User: What chemical problem does this site pose? The target is a Coat F domain protein from Lactobacillaceae, and the binder is a nanobody.

Target: MQNKELNKFNKMIGDKAIIIGNLSDQYSKASTPEELMWCAIQMQNHANALRVITERLGTDTKEVYGG

Starting binder: EVQLVESGGGVVQPGRSLRLSCAASGFTLSDYVMHWVRQAPGKGLEWIGNIDEIGLTYYNPSLKSLVTISRDDSTNTLYLQMNSLRAEDTAIYYCARFSLALLPGTRRLEIFFSWGKGTLVTVSS

Computed backbone of the complex, before any changes:
Amino acid sequence: MQNKELNKFNKMIGDKAIIIGNLSDQYSKASTPEELMWCAIQMQNHANALRVITERLGTDTKEVYGG
Amino acid sequence: EVQLVESGGGVVQPGRSLRLSCAASGFTLSDYVMHWVRQAPGKGLEWIGNIDEIGLTYYNPSLKSLVTISRDDSTNTLYLQMNSLRAEDTAIYYCARFSLALLPGTRRLEIFFSWGKGTLVTVSS
Repeated sequence: MQNKELNKFNKMIGDKAIIIGNLSDQYSKASTPEELMWCAIQMQNHANALRVITERLGTDTKEVYGG
Repeated sequence: EVQLVESGGGVVQPGRSLRLSCAASGFTLSDYVMHWVRQAPGKGLEWIGNIDEIGLTYYNPSLKSLVTISRDDSTNTLYLQMNSLRAEDTAIYYCARFSLALLPGTRRLEIFFSWGKGTLVTVSS
């Protein structure tokens, strides 16, 4: 993984934490079934993206630092 | 300046397929989660789906079998493929960029959408 791609992933991790927090707040205040559904799906989507990103970083970290 | 321009709308017969395009400028599509949303006459906004920064797609469960979202990074263009169109699919279709922004009157980063102008799809016999 190139250094640019690693920096992109690190930024995404931080951003995802903020996004999930915002979605959790929005979910707690949702007034319609459609908004509840949307928030739940989005939290799940961002969490899944986090899982994939952190899995890739774990693999690339082994390669950078030797395994 | 972020710009999103939808195209490909028009009048189509029921049962047909249609592909909408969203040309993006001022940013790289793959750096952001991109959404498709529609608004039928007399109704609120309906979320169709999104494609995230790593290329994963997510859909409104009620539309999942009927739509496909894709992205062409070489042309910085987002697509919505719609199949088996029905009269209830008549709507203005928008692409939207999902981001974090420090909005006026806030003291923290919050979710912010940048919207296109929309493209009208009319499903009519």

Advisor: Its helices mix hydrophobic side chains with charges and amides, so a binder must cover greasy surface without stranding polar groups. Every structure and outcome here is a prediction, not a measurement. Numbering runs sequentially along each chain, not by an antibody scheme.

User: As a first step, is asparagine in place of Glu110 favourable or unfavourable for binding?

Advisor: Neither; it is predicted to be neutral. Both side chains at this CDR3 position only graze the target's Asn22, so the charge seems dispensable. The start remains the working design, the best so far, against which each step is judged.

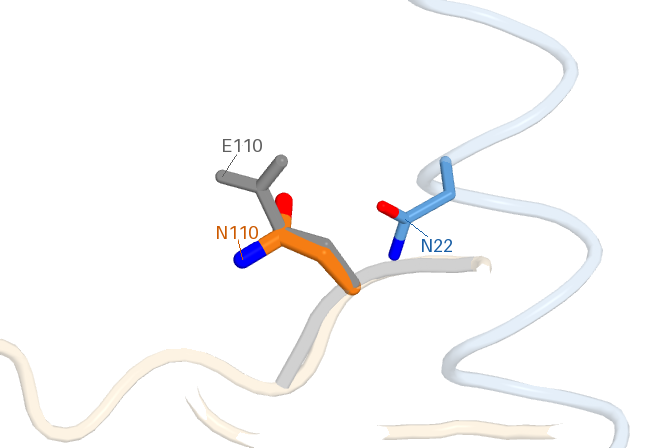
Asparagine (orange) in place of Glu110 (gray), with target Asn22 (blue). The close-ups each come from a single predicted structure, whose polar contacts are dashed; the text counts only contacts that most of the models share.

User: How would binding shift with tryptophan in place of Ser30?

Advisor: It is not expected to shift. This CDR1 serine has no lasting target contact, and the much larger ring merely brushes the target's Lys8.

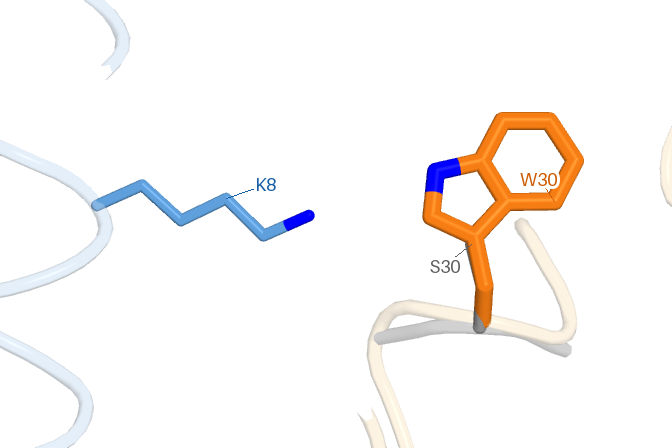
Tryptophan in place of Ser30, with target Lys8.

User: Were the binder to carry asparagine in place of Leu100, how would it fare?

Advisor: Far worse than the working design, by prediction. Leu100 in CDR3 rests against the target's Asp15, Ile18 and Ile19, whereas the variant has no reliable placement. A polar amide probably suits those isoleucines poorly.

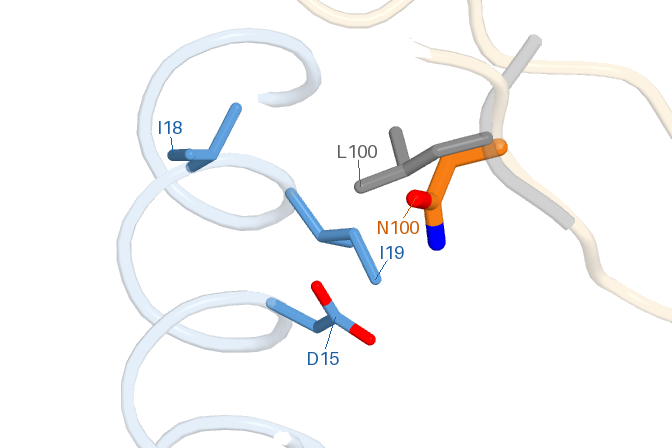
Asparagine in place of Leu100, with target Asp15, Ile18 and Ile19.

User: With tyrosine in place of Asp31, how does the binder compare?

Advisor: It is predicted to bind worse. Asp31 in CDR1 forms a salt bridge with the target's Lys8, which neutral tyrosine cannot do. That may explain the drop, though the variant's pose is uncertain.

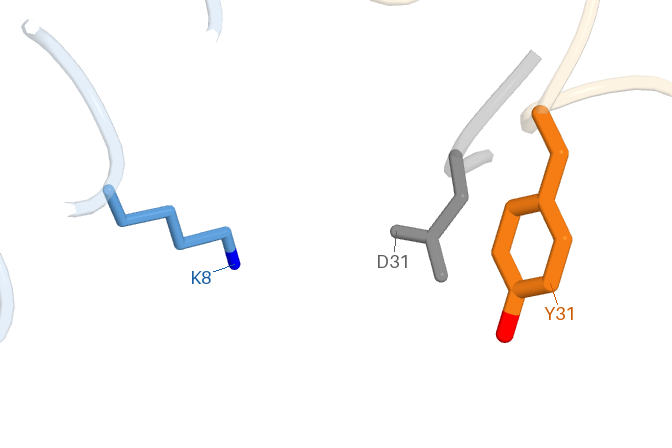
Tyrosine in place of Asp31, with target Lys8.

User: What happens if we go with asparagine in place of Glu53?

Advisor: Predicted binding gets much weaker. Glu53 in CDR2 lies against the target's Met12 and pairs with its Lys16. No dependable pose emerges with asparagine, which presumably lacks both the reach and the charge.

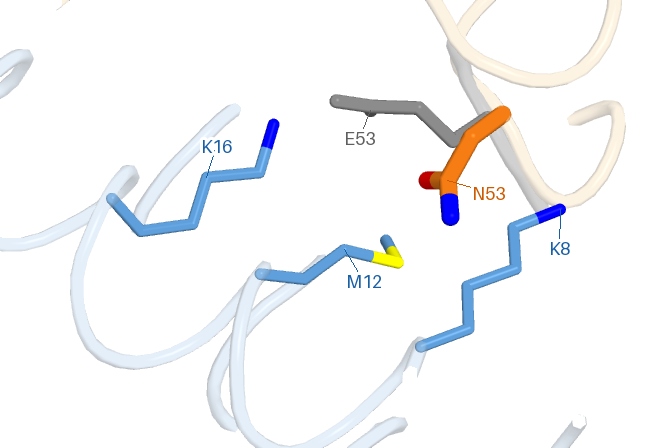
Asparagine in place of Glu53, laid onto the earlier design's pose, with target Lys8, Met12 and Lys16.

User: With aspartate in place of Leu100, does binding go down, go up or stay level?

Advisor: It goes down in the prediction. Leucine's packing against the target's Asp15, Ile18 and Ile19 gives way to an uncertain pose. Both polar replacements suggest a need for hydrocarbon here; the contacts do not explain why aspartate costs less than asparagine.

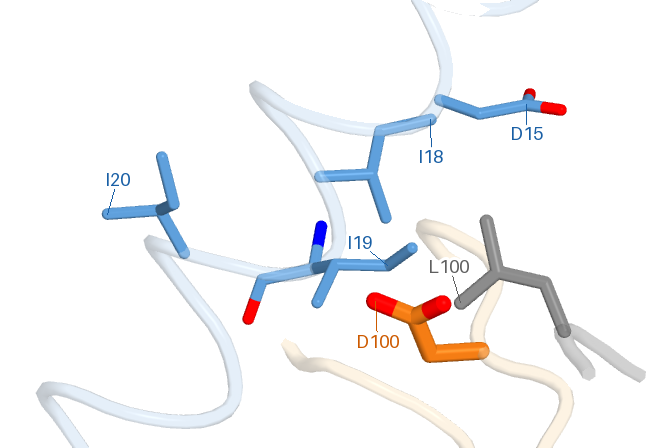
Aspartate in place of Leu100, laid onto the earlier design's pose, with target Asp15, Ile18, Ile19 and Ile20.

User: Is leucine in place of Tyr58 favourable or unfavourable?

Advisor: Strongly unfavourable, as modelled. This CDR2 tyrosine leans on the target's Asn45 and hydrogen-bonds to that residue's backbone and to Asn48. Leucine offers neither ring nor hydroxyl, which may be why the variant cannot be placed with confidence.

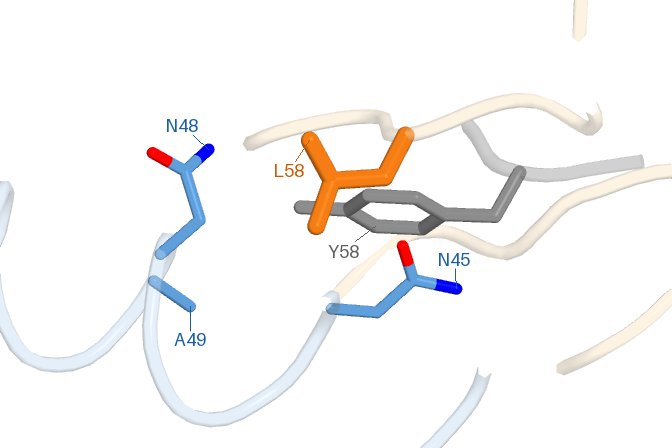
Leucine in place of Tyr58, with target Asn45, Asn48 and Ala49.

User: How would binding shift with glutamine in place of Tyr58?

Advisor: It is expected to weaken sharply, and the pose is unresolved. Glutamine can form hydrogen bonds, but it is shorter and more flexible, so it probably cannot reproduce tyrosine's hold on the target's Asn45 and Asn48.

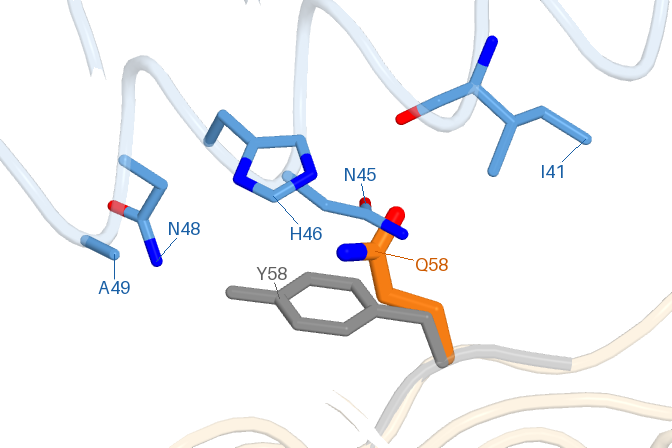
Glutamine in place of Tyr58, laid onto the earlier design's pose, with target Ile41, Asn45, His46, Asn48 and Ala49.

User: Were the binder to carry threonine in place of Ser30, how would it fare?

Advisor: On par with the working design, by prediction. Neither small hydroxyl side chain steadily engages the target, and the starting sequence stays.

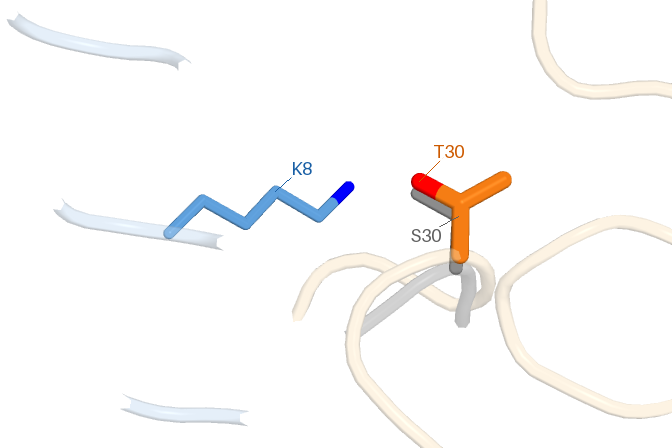
Threonine in place of Ser30, with target Lys8.

User: With asparagine in place of Asp52, how does the binder compare?

Advisor: It is predicted to bind worse. Asp52 in CDR2 only skims the target's Ala49, and the variant has no trustworthy pose. The edit removes a charge while keeping the size, but that faint contact does not explain the loss.

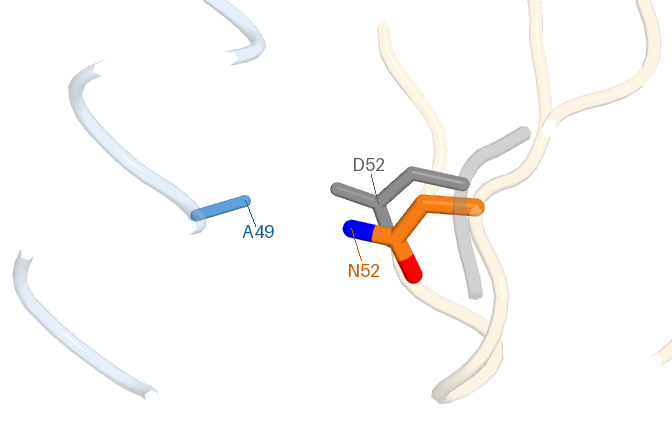
Asparagine in place of Asp52, with target Ala49.

User: What happens if we go with aspartate in place of Ser30?

Advisor: Predicted binding improves. Where serine has no steady partner, aspartate makes a salt bridge and a backbone hydrogen bond with the target's Lys8. Since tryptophan and threonine change little, the negative charge is the likely benefit. Asp30 joins the working design.

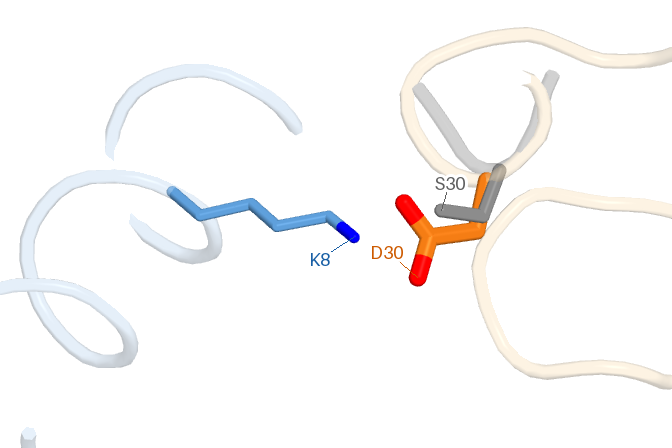
Aspartate in place of Ser30, with target Lys8.

User: With aspartate in place of Val33, does binding go down, go up or stay level?

Advisor: It goes up in the prediction. This CDR1 valine grazes the target's Lys16 and His46, while aspartate grazes only His46; the binder's Trp47 also gains packing against the target's Gln42. An acid may suit the surroundings of Lys16, though no salt bridge appears at this step. Asp33 is carried forward.

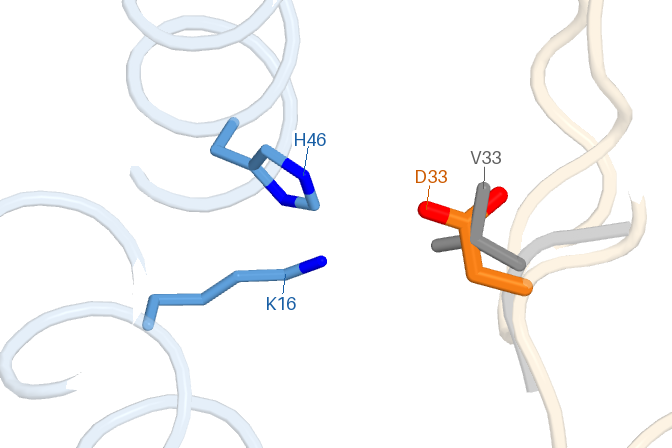
Aspartate in place of Val33, with target Lys16 and His46.

User: Is serine in place of His35 favourable or unfavourable?

Advisor: Unfavourable, as modelled. This CDR1 position loses its light touch on the target's Gln42, and the binder's Pro61 loses its packing against Ile41 of the target. The binder's Asp33 gains a salt bridge to the target's Lys16 and packing against its His46, apparently too little to compensate. His35 stays.

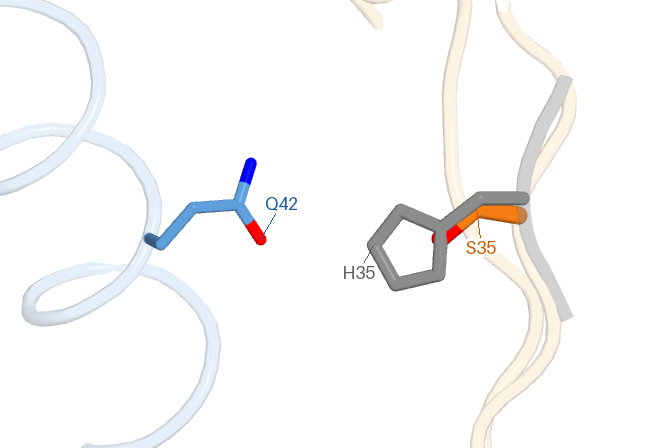
Serine in place of His35, with target Gln42.

User: How would binding shift with phenylalanine in place of Tyr58?

Advisor: It is expected to weaken greatly. The ring sits against the target's Asn45 and Asn48, but both hydrogen bonds vanish. Only the hydroxyl is removed, so together with leucine and glutamine this points to a need for a precisely held hydroxyl.

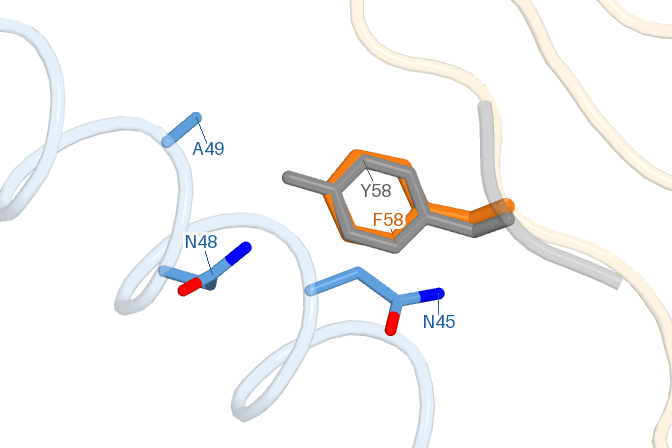
Phenylalanine in place of Tyr58, with target Asn45, Asn48 and Ala49.

User: Were the binder to carry leucine in place of Phe98, how would it fare?

Advisor: Better than the working design, by prediction. This CDR3 position keeps contact with the target's Ile19 and gives up its His46. Meanwhile the binder's Asp33 forms a salt bridge with the target's Lys16, and the binder's Ile111 reaches Ile19. The smaller side chain may let its neighbours settle closer. Leu98 is kept.

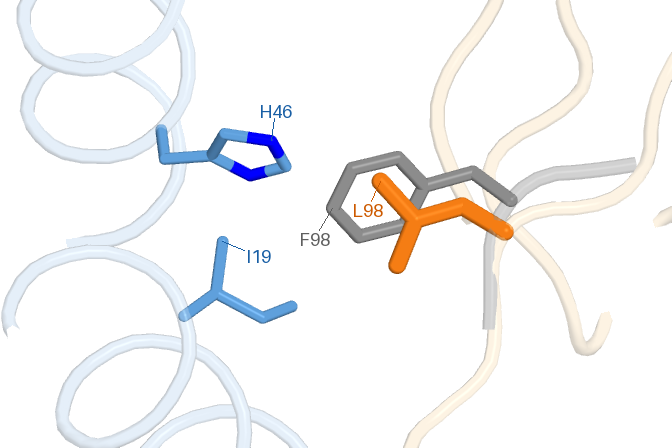
Leucine in place of Phe98, with target Ile19 and His46.

User: With phenylalanine in place of Glu53, how does the binder compare?

Advisor: It is predicted to bind far worse. The ring meets the target's Lys8, Met12 and Ile53, but glutamate's salt bridge to Lys16 and backbone hydrogen bond to Lys8 are gone. The binder's Asp31 gains a salt bridge with Lys8, while its Ile54 loses the target's Ile53. As with asparagine, the missing charge probably matters.

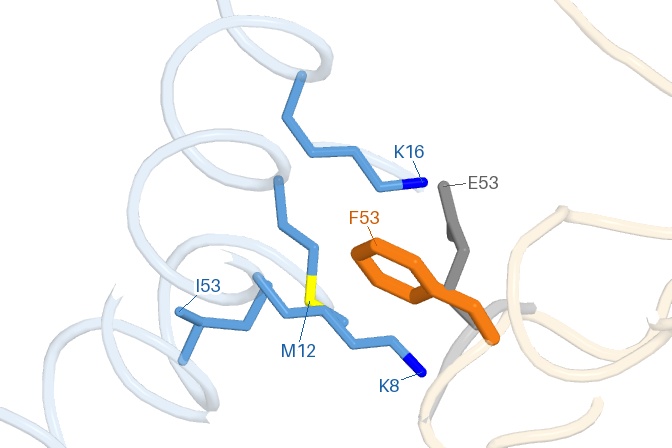
Phenylalanine in place of Glu53, with target Lys8, Met12, Lys16 and Ile53.

User: Which design ranks best overall?

Advisor: The one carrying Asp30, Asp33 and Leu98, which has a confident pose and is predicted to bind far better than the start.

Its sequence: EVQLVESGGGVVQPGRSLRLSCAASGFTLDDYDMHWVRQAPGKGLEWIGNIDEIGLTYYNPSLKSLVTISRDDSTNTLYLQMNSLRAEDTAIYYCARLSLALLPGTRRLEIFFSWGKGTLVTVSS

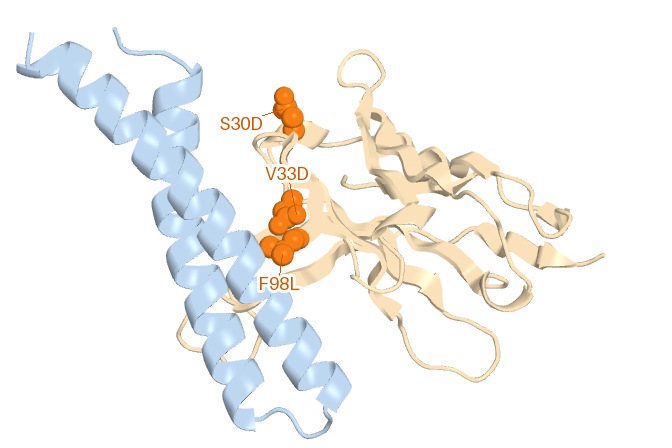
The whole final complex, with the target pale blue, the binder pale orange and the side chains that differ from the start as orange spheres.

User: What does this target want from a binder?

Advisor: The predictions favour acids facing the target's lysines. The binder's Glu53 and Asp33 pair with Lys16, and aspartates at 30 and 31 suit the region around Lys8, although in the final complex that pair retains only Asp30's backbone hydrogen bond. Position 58 needs tyrosine, with its hydroxyl, for the target's Asn45 and Asn48.

They also favour aliphatic side chains over the target's Ile18, Ile19 and Leu23, supplied by the binder's Leu98, Leu100, Leu109 and Ile111. The binder's Trp47, Ile54, Leu56 and Pro61 add packing, and its Arg108 pairs with the target's Asp25, though no step tests these five.

Avoid polar replacements for Leu100, removing the hydroxyl of Tyr58, shrinking His35 to serine, and neutralising Asp31, Asp52 or especially Glu53.